# A nanobody against a Bacteroidota Rho-binding antiterminator

Let's begin with a histidine. It sits on a strand of our target, a Rho-binding antiterminator from Bacteroidota, and side chains from all three binding loops of our nanobody gather around it.

The target sequence: MDKPYVPISCSFYDYLEQAATLGTEAEVEFKEGDNAAKVVSRIKTLTIKDKVEYMVLENGQHIRLDFLISFDGKPLPKAC

The starting nanobody: EVQLVESGGGLVQAGGSLRLSCVASGITISNDIMAWYRQPPGNERDWVATIDDTGPYYADSVKGRFTVSRDNAKNTLYLQMNSLEPEDTATYYCWDLENHIWGQGTLVTVSS

Backbone model:
């Protein structure tokens, strides 16, 4: 069982929203079980369910924002 | 104890079908965002399908062939796999994204 959701920084969230609005295609690196994964995609939307924030990629893949490692080569800062 | 247990894997010929099950215990998954991933031999895990309250989503490689669903009364997530191809060979995992819990996987082998 994994840890409760910890929100990402507000400034990084705003950055992701801007990237989604602009249609930025970027490399998304994120935790996937015990391993890191990478995909190249645009962000379809950001969504919140039960106080957990998700990035939805163009193909519908959902990634919890607290599992992000980097976006577009920019590492995720700790907490907001 | 919280667990996700996958089952339904096996050996199948190309063009065949299998239905995988993921039974949850210790938690209720009826409203969770759930996903299927697969790990082909010697490769990293790949996203297959996600289901949330707005509907299912599929990777392009499986769209039209696989269907994700769930049965809330049985606390079970399903993956119906049709028109299987050898490249679908992998260990398939279910994942509760909200609780960040993975199953232990079920092996699917598709022979040509």
């Amino acid at each position: 069982m994994d840890k409760p959701y910890v929100p990402i920084s507000c400034s990084f969230y705003d950055y992701l929203e801007q990237a989604a609005t602009l249609g930025t295609e970027a490399e998304v690196e994120f935790k996937e079980g015990d391993n890191a994964a990478k995909v190249v995609s645009r962000i379809k939307t950001l969504t919140i369910k039960d106080k957990v924030e998700y990035m939805v990629l163009e193909n519908g893949q959902h990634i919890r924002l607290d599992f992000l490692i980097s976006f577009d080569g920019k590492p995720l800062p700790k907490a907001c | 104890e919280v667990q996700l247990v996958e089952s339904g894997g096996g050996l199948v010929q190309a063009g065949g079908s299998l239905r995988l099950s993921c039974v949850a215990s210790g938690i209720t998954i009826s409203n969770d965002i759930m996903a299927w991933y697969r790990q082909p031999p010697g490769n990293e895990r790949d996203w297959v399908a996600t289901i949330d309250d707005t509907g299912p989503y599929y990777a392009d490689s499986v769209k039209g062939r696989f269907t994700v669903s769930r049965d809330n009364a049985k606390n079970t997530l399903y993956l119906q796999m049709n028109s299987l191809e050898p490249e679908d060979t992998a260990t398939y995992y279910c994942w509760d994204l909200e609780n960040h819990i993975w199953g232990q996987g079920t092996l699917v082998t598709v022979s040509s």

Every structure and every change in binding we discuss is computed; none is measured. Numbering runs sequentially along each chain, without an antibody scheme.

That histidine is the target's His62, with Lys49 and Tyr54 nearby. The nanobody's CDR1 reaches all three, CDR2 lies against His62, and CDR3 extends to the target's Arg64 and Phe67. Framework residues cover the target's Glu32, Gly33 and the stretch from Asn59 to Gln61. Mutations are always in the nanobody, and we compare each candidate with the baseline, the best design so far.

## D53E

Asp53, in CDR2, only grazes the target's Lys49. With glutamate here, predicted affinity is essentially unchanged. The longer acid still just brushes the lysine, so the extra reach seems to buy nothing. We keep the starting design.

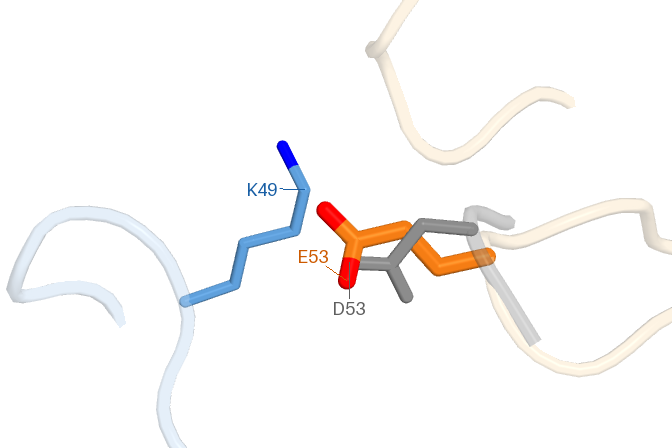
D53E beside the target's Lys49, with the old side chain gray, the new one orange and target residues blue, as in every close-up. Each close-up shows one of several predicted models, with close polar atoms joined by dashes; the text counts only contacts that most of the models share.

## Y58N

Tyr58, also in CDR2, makes glancing contact with the target's Asn59. Swap it for asparagine, and predicted affinity holds level. The contact remains marginal, which suggests the ring does little for this interface. The baseline stands.

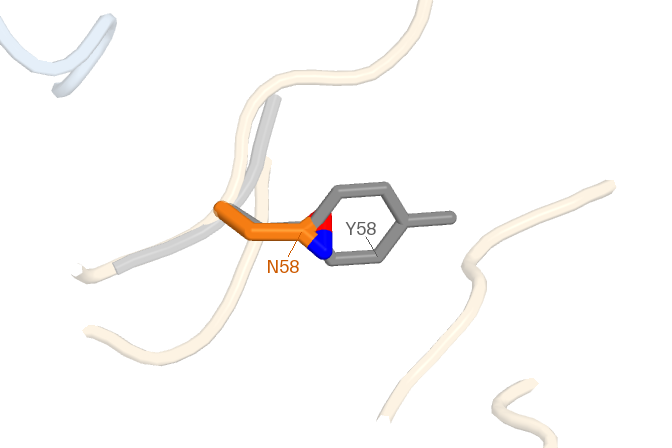
Y58N, with no target residue near enough to draw.

## I33F/L97T/E98T

Ile33, in CDR1, rests against the target's Lys49, Tyr54 and His62. In CDR3, Leu97 touches Tyr54 and His62, while Glu98 forms a salt bridge with Lys49 but sits near the target's like-charged Asp50. Both CDR3 residues make backbone hydrogen bonds to Arg64.

Predicted affinity rises sharply, and this candidate becomes the baseline.

Phe33 meets the same partners with a broader, aromatic face. Thr97 keeps the packing but loses the backbone bond. Thr98 retains its own and adds a hydrogen bond to Tyr54. In CDR2, Asp52 now packs against His62, and Asp53 takes over the salt bridge to Lys49. Plausibly, the design keeps a charge pair while shedding a repulsion, but we cannot credit any single mutation.

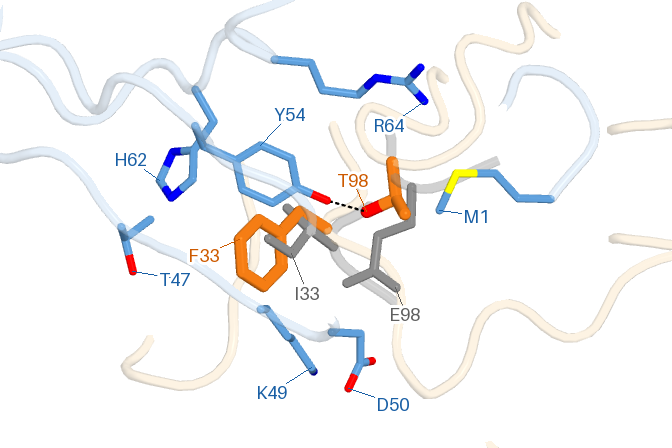
I33F and E98T among target residues including Lys49, Asp50, Tyr54, His62 and Arg64.

## N31F

Asn31, in CDR1, hydrogen-bonds through its backbone to the target's Lys49. When it becomes phenylalanine, predicted affinity falls steeply, and no reliable binding pose emerges. A backbone bond could in principle survive the swap, so the contact alone doesn't explain this; perhaps the bulky ring disturbs the loop. Asn31 stays.

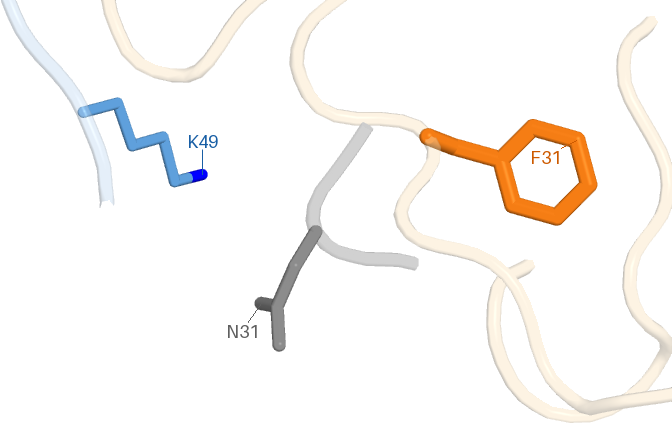
N31F laid onto the baseline's pose, near the target's Lys49.

## Y57F

Tyr57, in CDR2, lies against the target's Gly60 and His62. Removing its hydroxyl leaves predicted affinity about where it was. Phenylalanine covers the same residues, so the ring apparently does the work. Our baseline keeps tyrosine.

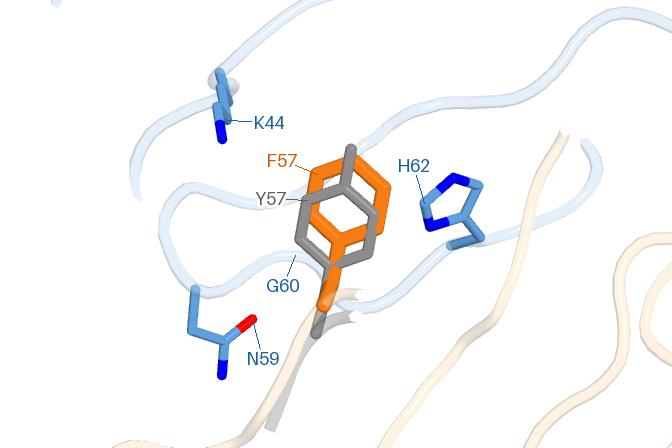
Y57F with the target's Lys44, Asn59, Gly60 and His62.

## T98I

Thr98 hydrogen-bonds to the target's Tyr54 and, through its backbone, to Arg64. Isoleucine brings a large fall in predicted affinity, with no dependable pose to inspect. It puts an ethyl group where the hydroxyl was, so either lost polarity or an awkward shape could be responsible. We leave the baseline alone.

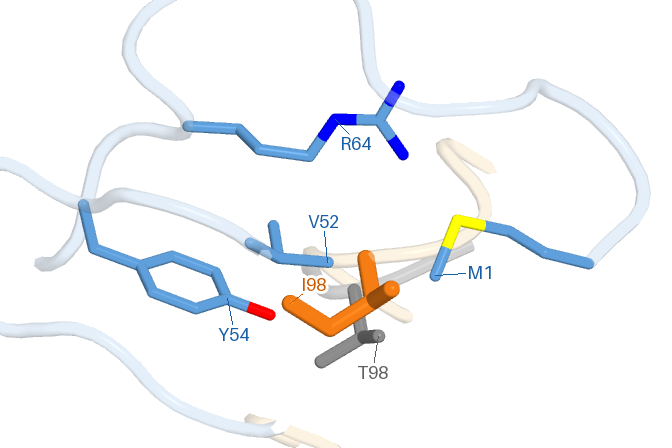
T98I placed on the baseline's pose, with the target's Met1, Val52, Tyr54 and Arg64.

## W95A

Trp95, at the base of CDR3, touched the target's Phe67 in the starting design and now rests on Glu32 and Gly33. Cut it back to alanine, and predicted affinity falls a long way. The complex has no convincing arrangement, probably because a methyl group cannot fill the space an indole leaves. We retain tryptophan.

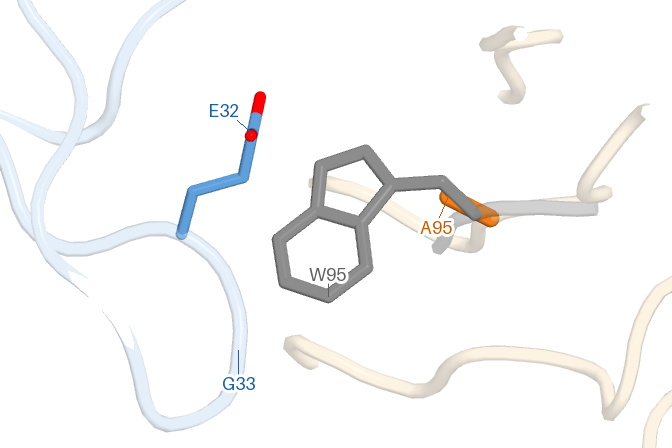
W95A and the target's Glu32 and Gly33.

## F33I/D53R/H100Q

Phe33 packs against the target's Lys49, Tyr54 and His62, and Asp53 pairs with Lys49. His100, in CDR3, touches Glu32 and Phe67 and hydrogen-bonds to the backbone of Gly33.

Predicted affinity falls, and the baseline holds.

Ile33 keeps the same neighbors, but Arg53 sets a positive charge beside Lys49, and Gln100 retains only Phe67. The nanobody's Asp52 also stops packing against His62. Charge repulsion is a natural suspect, though the other losses could matter as much.

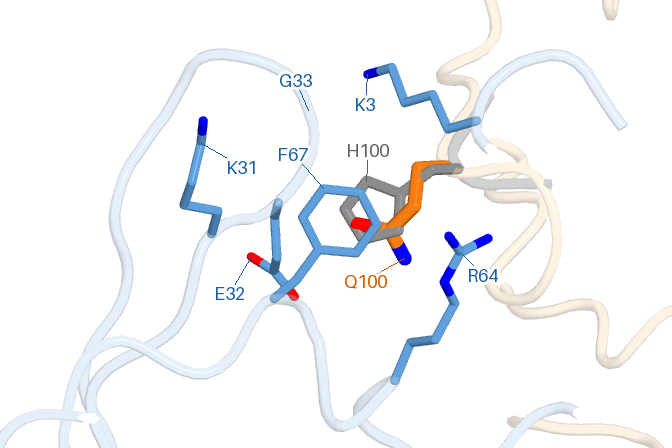
H100Q with target residues including Glu32, Gly33 and Phe67.

## P56G

Pro56, in CDR2, has no lasting contact with the target. With glycine in its place, predicted affinity rises, and we carry the mutation forward. Glycine makes no stable contact either, so the contacts offer no explanation. Possibly a freer backbone lets neighboring residues settle more comfortably.

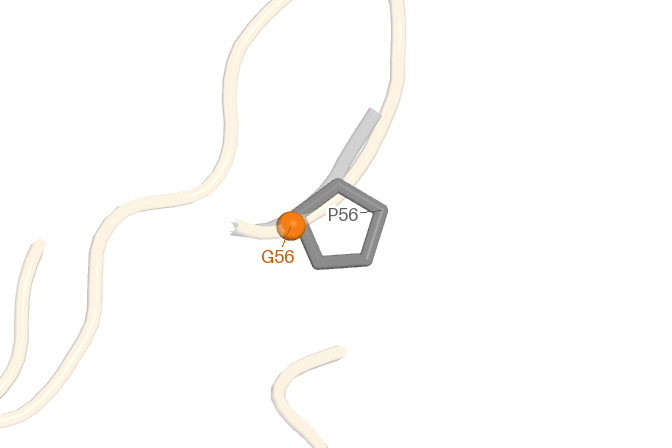
P56G, with no target residue within drawing range.

## F33L/T50S/D53Y

Phe33 spans the target's Lys49, Tyr54 and His62. Thr50, in CDR2, also touches His62, and Asp53 supplies the salt bridge to Lys49.

Here predicted affinity falls heavily, and we discard the candidate. No pose is trustworthy, but the mutations trim side chains around His62 and remove the acid facing Lys49. Any of these changes, or their sum, could be the cause.

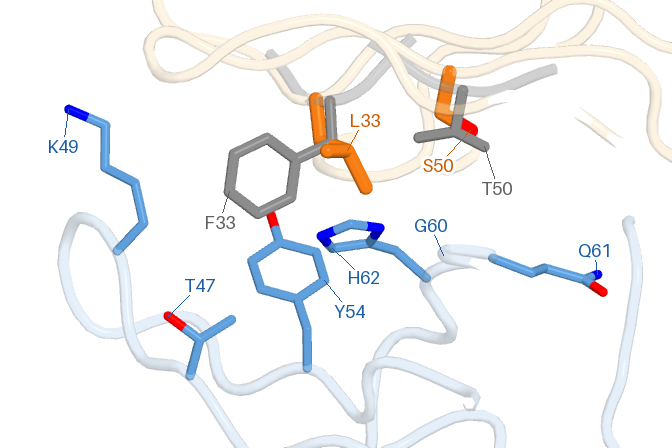
F33L and T50S with target residues including Lys49, Tyr54 and His62.

## Y57F with Gly56 in place

Tyr57 still lies on the target's Gly60 and His62, now with glycine next door. Predicted affinity hardly moves. Phe57 preserves the packing; elsewhere, the nanobody's Ser30 gains a backbone hydrogen bond to Lys49, and its His100 loses touch with Lys31. The hydroxyl again looks dispensable, and the baseline is unchanged.

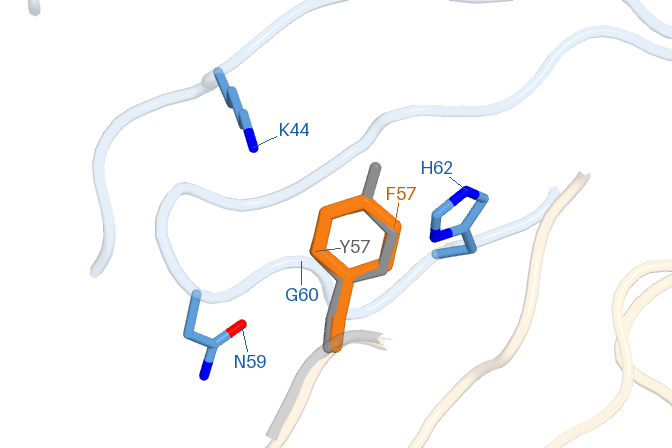
Y57F near the target's Lys44, Asn59, Gly60 and His62.

## T98L

We return to Thr98 and its hydrogen bonds with the target's Tyr54 and Arg64. With leucine, predicted affinity stays about the same, so threonine remains.

Leu98 gives up the Tyr54 bond, keeps the backbone bond to Arg64 and packs against the target's Val52. Lost polarity alone is therefore unlikely to explain the isoleucine result. Perhaps leucine, branching farther from the backbone, fits where isoleucine, bulkier than threonine at its branch, cannot. The two were also tried on slightly different baselines.

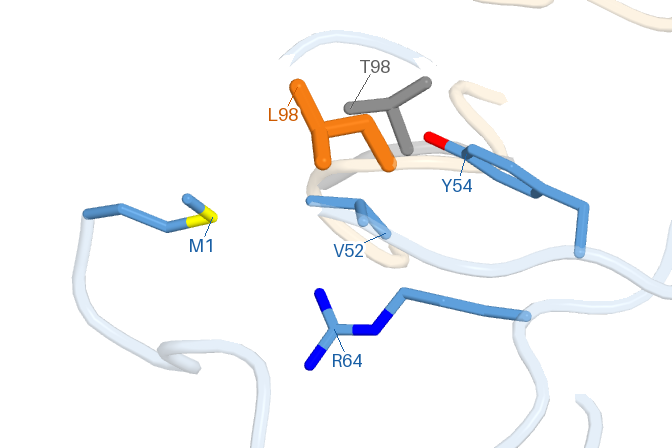
T98L with the target's Met1, Val52, Tyr54 and Arg64.

## N99Q

Asn99, in CDR3, only skims the target's Met1, Asp2 and Lys3. Lengthen it to glutamine, and predicted affinity rises, giving us a new baseline.

Gln99 packs against Met1, and the nanobody's His100 and Ser30 gain backbone hydrogen bonds to Lys3 and Lys49, respectively. The extra methylene may help CDR3 engage the target's N-terminus. The Ser30 bond is a weaker explanation, since it also appeared with Y57F without a net gain.

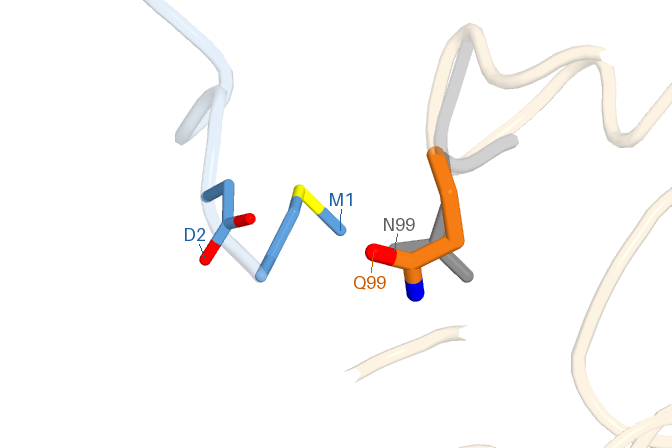
N99Q beside the target's Met1 and Asp2.

## T50E/Y57L/T97K

Thr50, Tyr57 and Thr97 all touch the target's His62, with Tyr57 also covering Gly60 and Thr97 meeting Tyr54. The result is a steep fall in predicted affinity, with no credible pose. Crowding long, charged side chains into this patch while removing a ring is probably costly, though we cannot separate the effects. The baseline stays.

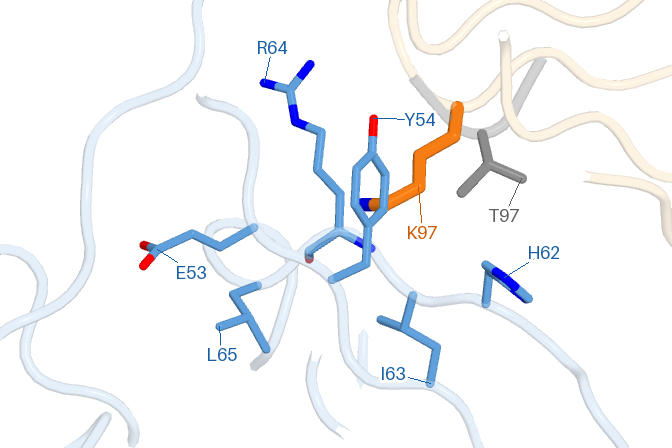
T97K overlaid on the baseline's pose, with target residues including Tyr54, His62 and Arg64.

## F33H/D52G/I101D

Phe33 sits against the target's Lys49, Tyr54 and His62. Asp52 both packs on and hydrogen-bonds to His62, while Ile101, in CDR3, lightly brushes Lys3.

Predicted affinity falls far below the baseline, and we set the candidate aside. Without a reliable pose we can only infer why: glycine removes a partner for His62, histidine offers a smaller, more polar ring, and the new acid might unsettle CDR3.

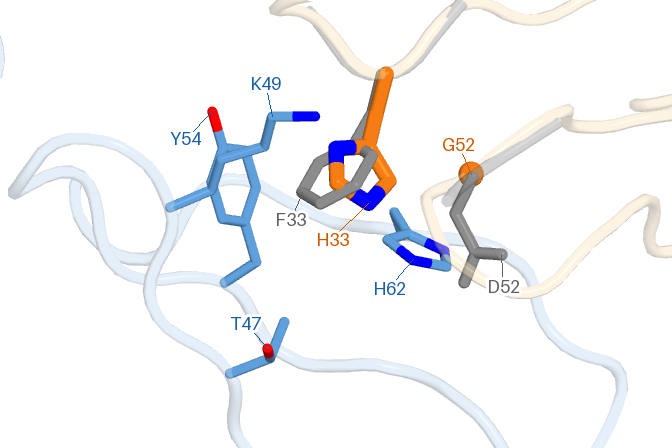
F33H and D52G superposed on the baseline's pose, with the target's Thr47, Lys49, Tyr54 and His62.

## W95S

Trp95 covers the target's Glu32 and Gly33. With serine there, predicted affinity falls sharply, so tryptophan stays.

Ser95 makes no persistent contact. The nanobody's framework Tyr37 loses its hydrogen bond to Glu32, His100 loses its backbone bond to Lys3, and the backbone bond to Lys49 shifts from Ser30 to Asn31. Together with the alanine result, this suggests the indole's bulk also supports its neighbors.

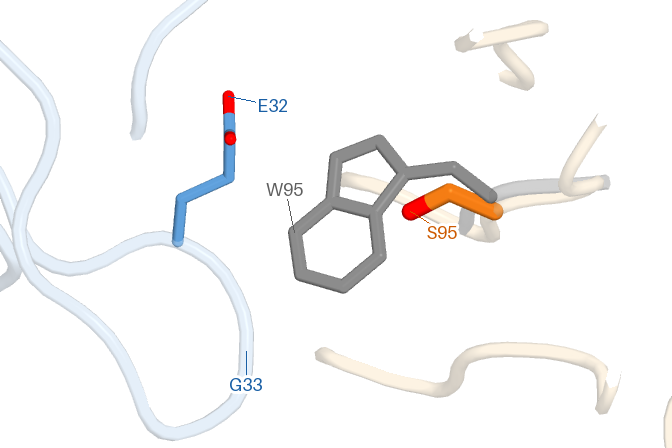
W95S and the target's Glu32 and Gly33.

## What this target wants

Our best design carries I33F/P56G/L97T/E98T/N99Q. Its predicted affinity is far above that of the start, and its interface is modelled with confidence.

The final sequence: EVQLVESGGGLVQAGGSLRLSCVASGITISNDFMAWYRQPPGNERDWVATIDDTGGYYADSVKGRFTVSRDNAKNTLYLQMNSLEPEDTATYYCWDTTQHIWGQGTLVTVSS

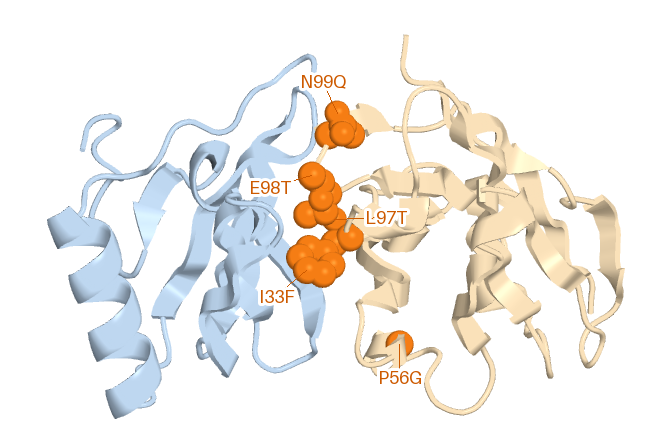
The final complex, with the target pale blue, the nanobody pale orange and side chains that differ from the start as orange spheres.

The predictions favor close packing around the target's His62. The nanobody supplies it with Phe33, Thr50, Asp52, Thr97 and a ring at position 57, either tyrosine or phenylalanine. Asp52 adds a hydrogen bond, and Asp53 offers a complementary charge to the target's Lys49. Most of these preferences come from grouped mutations, so they describe a combination more than individual requirements.

Single mutations give firmer guidance. The predictions favor tryptophan at position 95, over the target's Glu32 and Gly33; glutamine at 99, reaching Met1; and glycine at 56, apparently for an indirect reason. Position 98 accepts threonine or leucine, both keeping the backbone bond to Arg64. His100 and the framework's Tyr37, Trp47 and Trp102 complete the interface, though none is tested alone.

The predictions disfavor small residues at position 95, phenylalanine at 31 and isoleucine at 98. More tentatively, they favor keeping positive charge away from the target's Lys49, and neither thinning the packing around His62 nor crowding it with long, charged side chains.